# Side-chain preferences of a minibinder against a bacterial head-tail adaptor protein

The starting design is an 86-residue minibinder that lays two helices against its target, a bacterial head-tail adaptor protein. All structures and binding outcomes here are computed predictions, and none is measured experimentally.

Target: MYLVIQKRKKTVEKGRPVETWEDYHKCWCDVKSLYGKELYSALEAKLENVVNFETRFCLKLEALNTKEYRVKWGERVFNIIAADYGKYKRRKIVIKAQEIV

Starting design: NNNELKVLTFRVKVLGKEKTVRIKYRGDLSKAVDKLLKEMGKVFKAMLRLAKKRGVSKAEVRREAKRINRVFQRQIRRLIEEAQNQ

A model of the two together, with the target as the first chain:
């Protein structure tokens, strides 16, 4: 599955602050649900609003933070909760994120 | 990153029965979210046990699970927004 990481860009237009999102990095990822089996036994539909995106390590991804970056996955957009790469000895990065609805 | 202990408390109805959810956390957003997800799992387990005991339909269980999920997602968003404003 294809993941787009976007970076917040703040500019000033006619004296007013303007915020936009520009593409920062694109990668293939695996998506893992952070919901337990109890949710799946109760539901027909997918309610995976908090997920882990697992992707290969890349130096650009060391900059990720909750304030300046977000994840776009298809048409779904997510706030970044944390990015973990130290646990995996820089072989992969796991991005925990919550969907913005 | 603040080492001060914080408490998040809120109420959620589970098939008409009100439950209070409380977590204690420090300045680690990821750990706080993990605690909320763990509490949500406990609430879902309790809901499923009560639904079986009362004979609640699968459709009603699904609607209830969606509603409970929205309550927890709102609390997680609150934590994220607080971290974004720090």
């Amino acid at each position: 599955m294809y993941l787009v990481i976007q970076k917040r860009k703040k500019t000033v237009e006619k004296g007013r602050p303007v915020e936009t999102w520009e593409d920062y990095h694109k990668c293939w990822c695996d998506v893992k649900s952070l919901y337990g089996k109890e949710l799946y036994s109760a539901l027909e539909a997918k309610l995976e609003n908090v997920v882990n995106f697992e992707t290969r390590f890349c130096l650009k991804l060391e900059a990720l933070n909750t304030k300046e970056y977000r994840v776009k996955w298809g048409e779904r957009v997510f706030n970044i909760i944390a990015a973990d790469y130290g646990k995996y000895k820089r072989r992969k990065i796991v991005i925990k994120a919550q969907e913005i609805v | 990153n603040n080492n001060e202990l914080k408490v998040l408390t809120f109420r959620v109805k589970v098939l008409g029965k009100e439950k209070t959810v409380r977590i204690k956390y420090r300045g680690d957003l990821s750990k706080a979210v993990d605690k909320l997800l763990k509490e949500m799992g406990k609430v879902f387990k309790a809901m499923l046990r009560l639904a079986k005991k009362r004979g609640v339909s699968k459709a009603e269980v699904r609607r209830e699970a969606k509603r409970i999920n929205r309550v927890f997602q709102r609390q997680i968003r609150r934590l994220i927004e607080e971290a974004q404003n720090q």

On the binder's first helix, L29 and V33 rest on target I81, S30 and D34 bond with target K96, and the stretch from L37 to L48 covers target L34, Y35, E38, L39 and V50. The second helix runs from R62, paired with target E44, through N69 and Q73, which share hydrogen bonds to target Y35, N49 and Q98, to Q84 at target T66.

Each round makes its swaps in the running best, initially the starting design. Residues belong to the binder unless marked as the target's.

## 1. L29F and Q73L

With L29F and Q73L together, the design is predicted to bind far worse, and it cannot be placed reliably on the target. Phenylalanine enlarges the residue resting on target I81, while leucine cannot make glutamine's side-chain hydrogen bonds to target Y35 and Q98. Either swap could be responsible, and neither is kept.

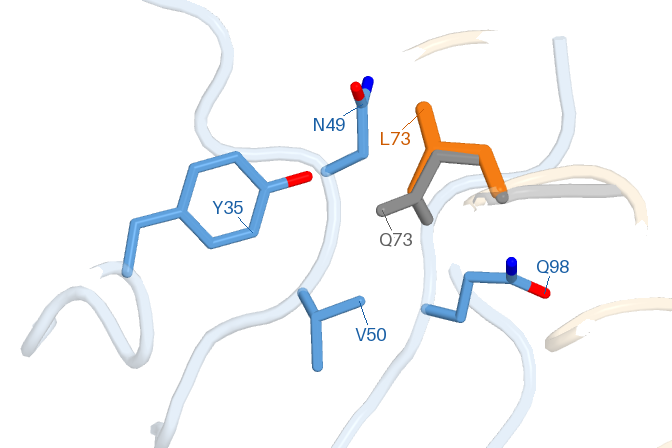
Q73L laid onto the earlier pose, with the old side chain gray, the new one orange, and target Y35, N49, V50 and Q98 blue. The close-ups each come from a single predicted structure, whose polar contacts are dashed; a bond that most other predictions lack is treated as absent in the text.

## 2. L29W

L29W is expected to reduce affinity greatly. Leucine sits against target I81, whereas the tryptophan variant has no dependable bound arrangement. Its large double ring probably needs more room than this end of the first helix offers.

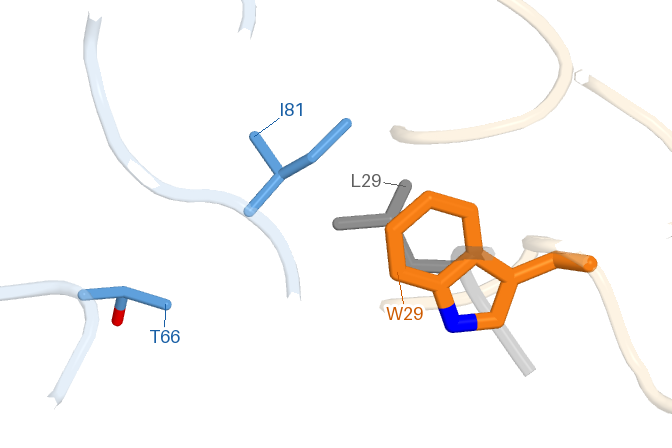
L29W beside target T66 and I81.

## 3. L37Q

The swap L37Q is far inferior by the score. Leucine nestles among target L34, Y35 and V50, and with glutamine the binder's placement becomes uncertain. A likely reason is that an amide buried in this hydrophobic patch gives up water without finding new hydrogen-bond partners.

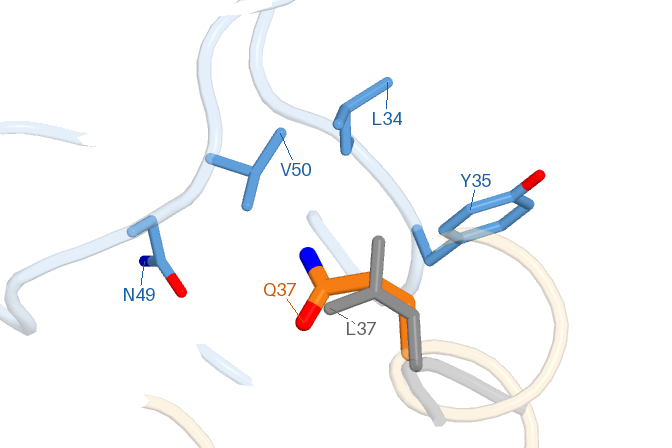
L37Q among target L34, Y35, N49 and V50.

## 4. Q73I

Q73I is predicted to bind far worse, so the starting design remains the running best. No reliable complex emerges. Isoleucine lacks the amide that bonds to target Y35 and Q98, and its branching near the backbone may also fit poorly beside target N49.

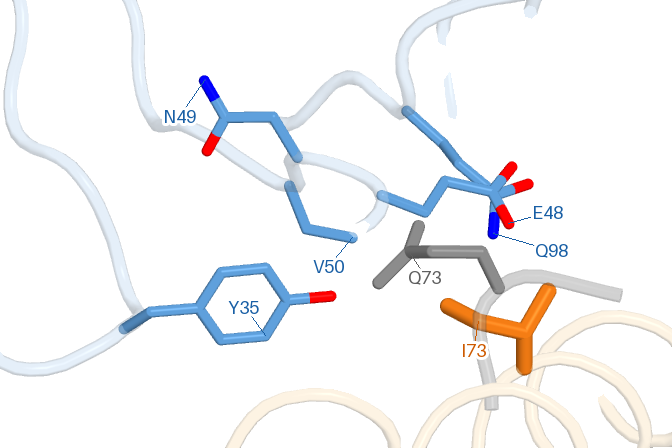
Q73I with target Y35, E48, N49, V50 and Q98.

## 5. A32V and K66V

A32V with K66V is expected to enhance affinity, and both enter the running best. Position 32 has no lasting target contact before or after, and V66 leans on target L47 just as lysine does. Nearby, M40 gains target L39 and F44 gains target E38 and A42, while K45 draws back from target E38. A wholly nonpolar neighbour may suit target L47, but the two swaps cannot be credited separately.

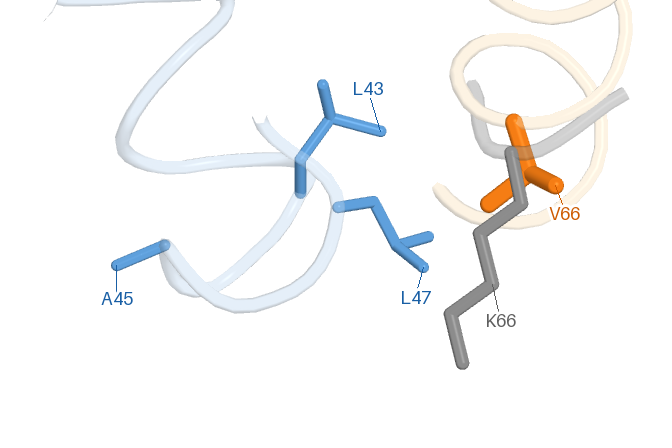
K66V near target L43, A45 and L47.

## 6. Q84N

Q84N is inferior by the score and is dropped. In the running best, glutamine hydrogen-bonds to target N79 and to the backbone of target T66. Asparagine touches target T66 and K67 but makes neither bond, and I80 loses target N79. An amide on a chain one carbon shorter apparently cannot reach these partners.

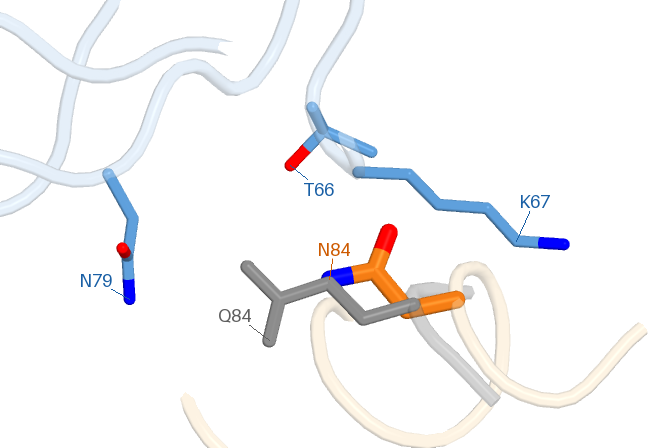
Q84N beside target T66, K67 and N79.

## 7. R77E and I80L

The pair R77E and I80L leaves predicted binding about the same and is not carried forward. Arginine's hydrogen bonds to target Q98 and the target E99 backbone give way to a glancing contact with target Q98. L80 keeps isoleucine's packing against target N79, I81 and Q98. Unless the swaps offset each other, the arginine bonds seem dispensable and leucine a fair substitute.

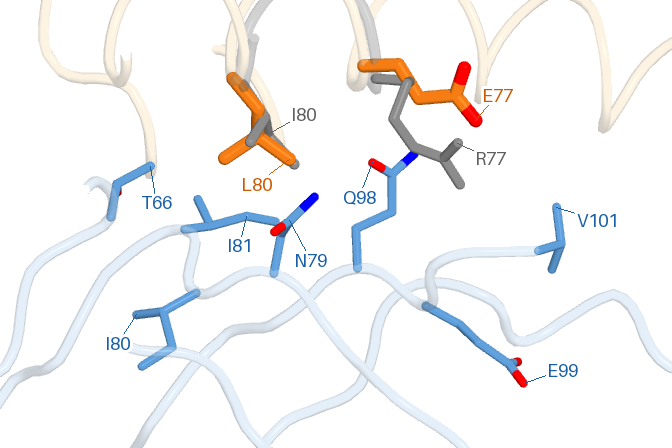
R77E and I80L with target residues including N79, I81, Q98 and E99.

## 8. Q73N

Q73N is level with the running best by the score, so glutamine stays. Asparagine loses the hydrogen bond to target Y35 but still touches target N49 and bonds to target Q98. This suggests that an amide facing target Q98 matters more than the link to the tyrosine, although first-helix contacts also shift.

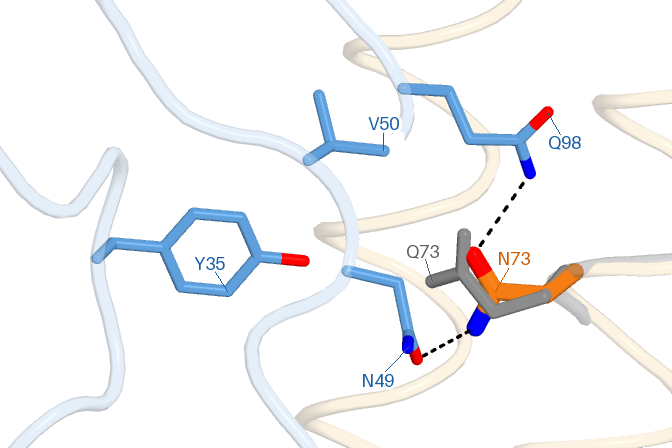
Q73N with target Y35, N49, V50 and Q98.

## 9. R62E and Q86M

Combining R62E and Q86M is expected to reduce affinity. The salt bridge to target E44 disappears, as does the backbone hydrogen bond from the binder's tail to target K67, and each new residue only grazes the old partner. Setting one acid near another is a plausible cause, though neither swap is isolated.

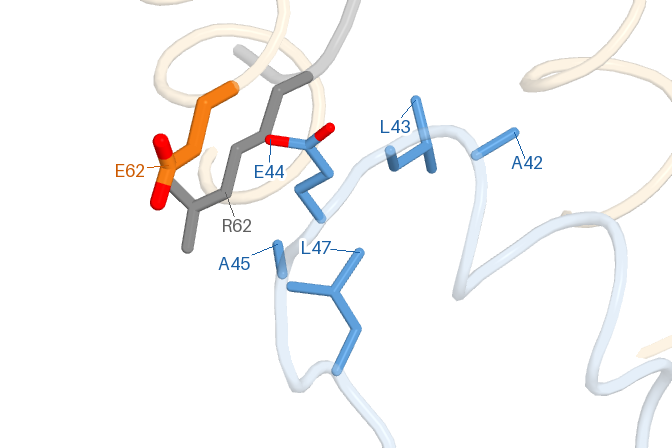
R62E near target L43, E44, A45 and L47.

## 10. K45H

K45H is predicted to bind better and becomes the running best. Lysine hardly reaches target E38, whereas histidine settles against target L39. Along the same helix, K38 gains target Y35, and M40 and F44 trade some earlier contacts for target Y40. A compact ring may cover the target leucine better than a flexible, charged chain can.

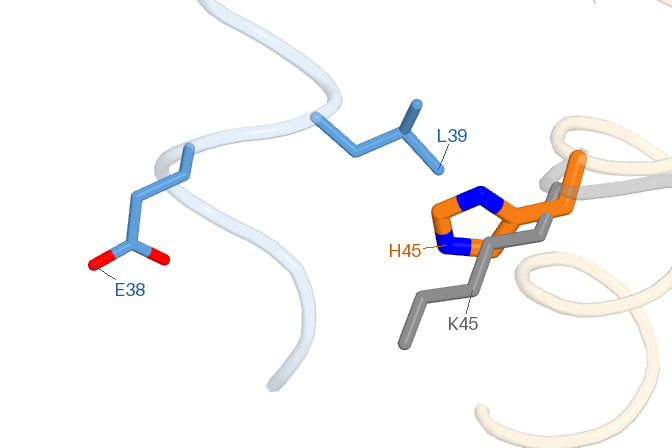
K45H beside target E38 and L39.

## 11. R77Y

R77Y proves far inferior by the score, and the variant has no trustworthy position on the target. In the running best, arginine only brushes target Q98, so lost contacts do not explain the drop. Since glutamate is tolerated in round 7, the ring's bulk is a likelier problem than the missing positive charge.

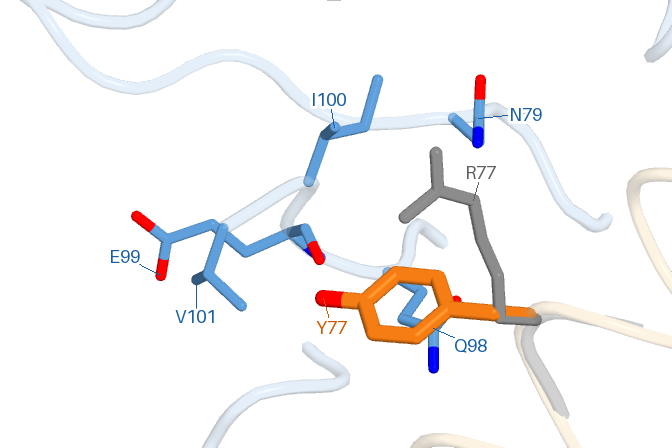
R77Y laid onto the earlier pose, near target N79, Q98, E99, I100 and V101.

## 12. Q73M

With Q73M, the design is predicted to bind worse. Methionine spreads over target E48, N49 and V50 and keeps the backbone hydrogen bond with target Q98, but the other bond to that residue goes, as does the one from N69 to target N49. Extra packing seems a poor exchange for an amide, in line with the other swaps at this position.

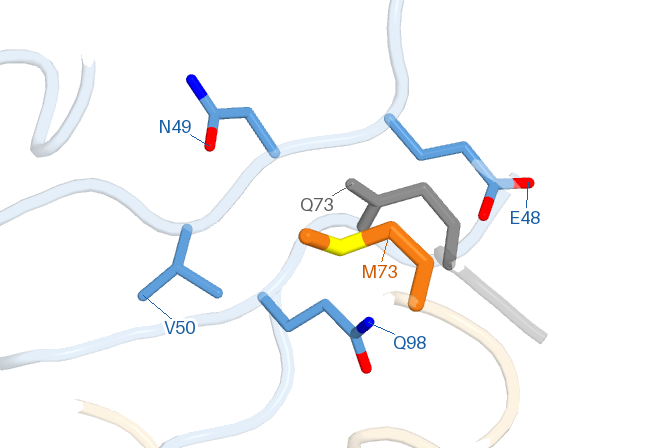
Q73M among target E48, N49, V50 and Q98.

## 13. D34M and G41V

D34M together with G41V is expected to reduce affinity sharply, and the binding geometry becomes uncertain. Aspartate hydrogen-bonds to target Y35 and forms a salt bridge with target K96, neither of which methionine can reproduce. Glycine makes only slight contact with target L39. Losing the acid is a reasonable explanation, but valine's share is unknown.

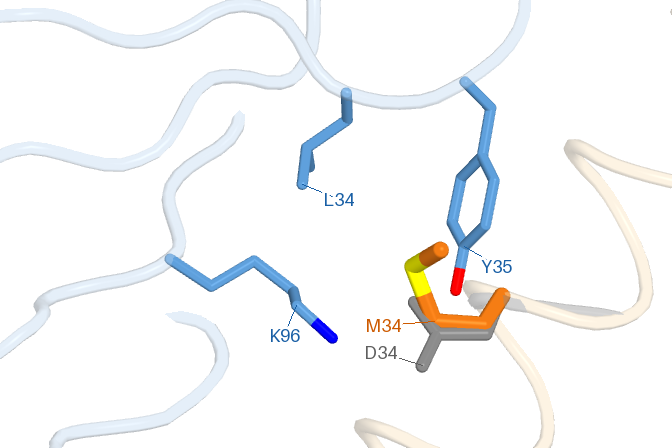
D34M laid onto the earlier pose, with target L34, Y35 and K96.

## 14. Q84R

The Q84R variant is predicted to bind far worse. Arginine preserves the hydrogen bonds to target N79 and the target T66 backbone, but it leaves target K67 and brings a positive charge close to target R8. Repulsion probably outweighs the retained bonds. Taken with round 6, this points to a need for both reach and neutrality.

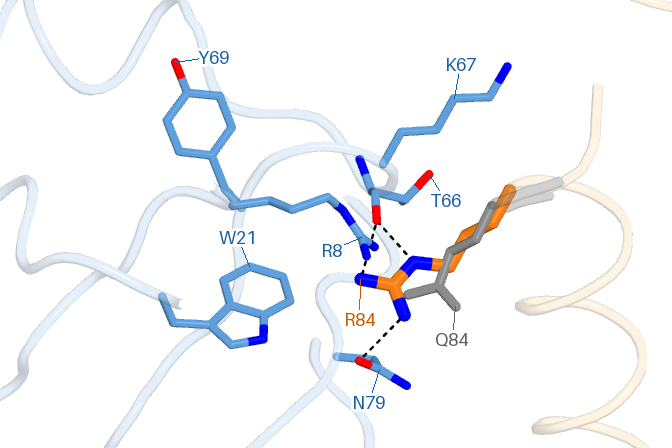
Q84R with target residues including R8, T66, K67 and N79.

## 15. A65Y and N69D

A65Y paired with N69D is far inferior by the score. Tyrosine adds target L47 to alanine's contact with target L43. Aspartate bonds to target Y35, giving up asparagine's hydrogen bond to target N49 and contact with target L47. M40 and F44 both lose target Y40. Added bulk, a partly buried charge, or both may disturb the seating of the helices.

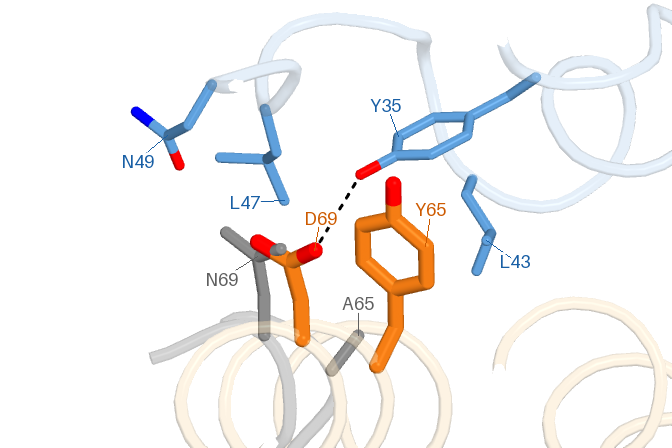
A65Y and N69D with target Y35, L43, L47 and N49.

## 16. R62E and A65L

R62E with A65L is expected to reduce affinity greatly. Position 62 loses its packing and hydrogen bond at target E44 and moves to target L43. L65 also touches target L43, as alanine does, while F44 loses that contact. Leucine may crowd out F44, and the charge reversal again accompanies a decline, but their effects cannot be separated.

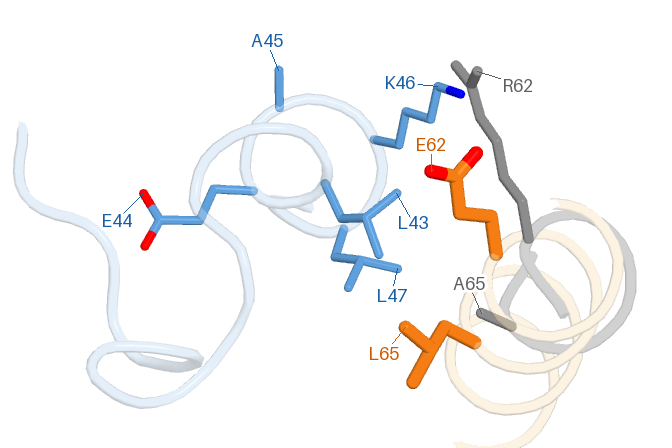
R62E and A65L along target L43 to L47.

## 17. G41I

G41I is superior by the score and joins the running best. Where glycine scarcely meets target L39, isoleucine lies against target Y35, L39 and Y40, with other contacts unchanged. It appears to fill an empty hydrophobic space, and may also steady the first helix. This makes D34M the likelier cause of the drop in round 13, although valine is not tested alone.

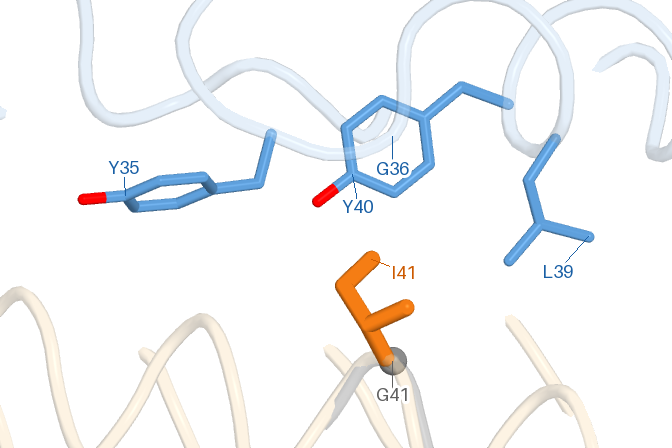
G41I among target Y35, G36, L39 and Y40.

## 18. I80M

I80M is predicted to bind far worse. Methionine touches the same target residues as isoleucine, N79, I81 and Q98, so its own contacts do not explain the result. Elsewhere, hydrogen bonds from S30 to target K96 and from Q84 to target N79 vanish. A longer, unbranched chain may seat this region less well than isoleucine or leucine.

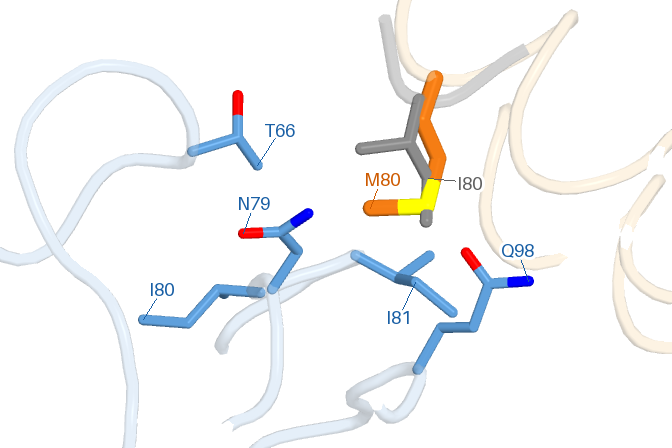
I80M with target residues including T66, N79, I81 and Q98.

## 19. A83L

A83L is expected to reduce affinity by a wide margin and is not kept. Alanine lightly touches target T66, and leucine finds no lasting partner. Distant contacts change, with S30 losing target K96, K38 losing target Y35, and M40 moving from target Y40 to Y35. The binder may shift as a whole, but the local contacts offer no clear cause.

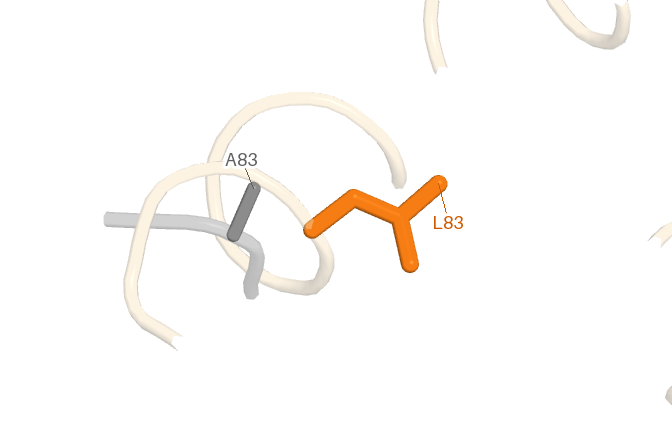
A83L, with the old binder laid onto the new pose and no target residue close enough to draw.

## What the predictions favor

The best design overall is that of round 17, which carries A32V, G41I, K45H and K66V and is predicted to bind far better than the start.

Final design: NNNELKVLTFRVKVLGKEKTVRIKYRGDLSKVVDKLLKEMIKVFHAMLRLAKKRGVSKAEVRREAVRINRVFQRQIRRLIEEAQNQ

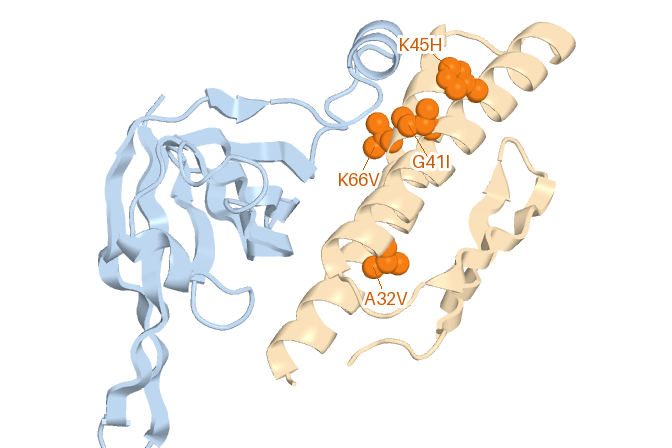
The whole final complex, with the target pale blue, the binder pale orange and the side chains that differ from the start as orange spheres.

On the first helix, the predictions favor close hydrophobic cover of the target. L29 and V33 rest on target I81, L37 on target Y35 and V50, and I41 on target Y35, L39 and Y40. F44 extends this surface to target L43 and L47, and histidine is preferred to lysine at 45, beside target L39. S30 and the acidic D34 supply polar partners for target K96.

On the second helix, they favor neutral amides that reach their partners: glutamine or asparagine at 73 for target Q98, and glutamine at 84 for target T66 and N79. Between these, position 80 suits a branched aliphatic residue. Evidence from paired swaps, which is less certain, supports arginine at 62 near target E44, a small residue at 65, asparagine at 69 for target N49, and valines at 32 and 66.

The predictions disfavor large rings at 29 and 77, a polar residue at 37, nonpolar residues at 73, methionine at 80, leucine at 83, and a shorter or positively charged side chain at 84. Added bulk is expected to help where it fills vacant space beside hydrophobic target residues and leaves the polar contacts in place.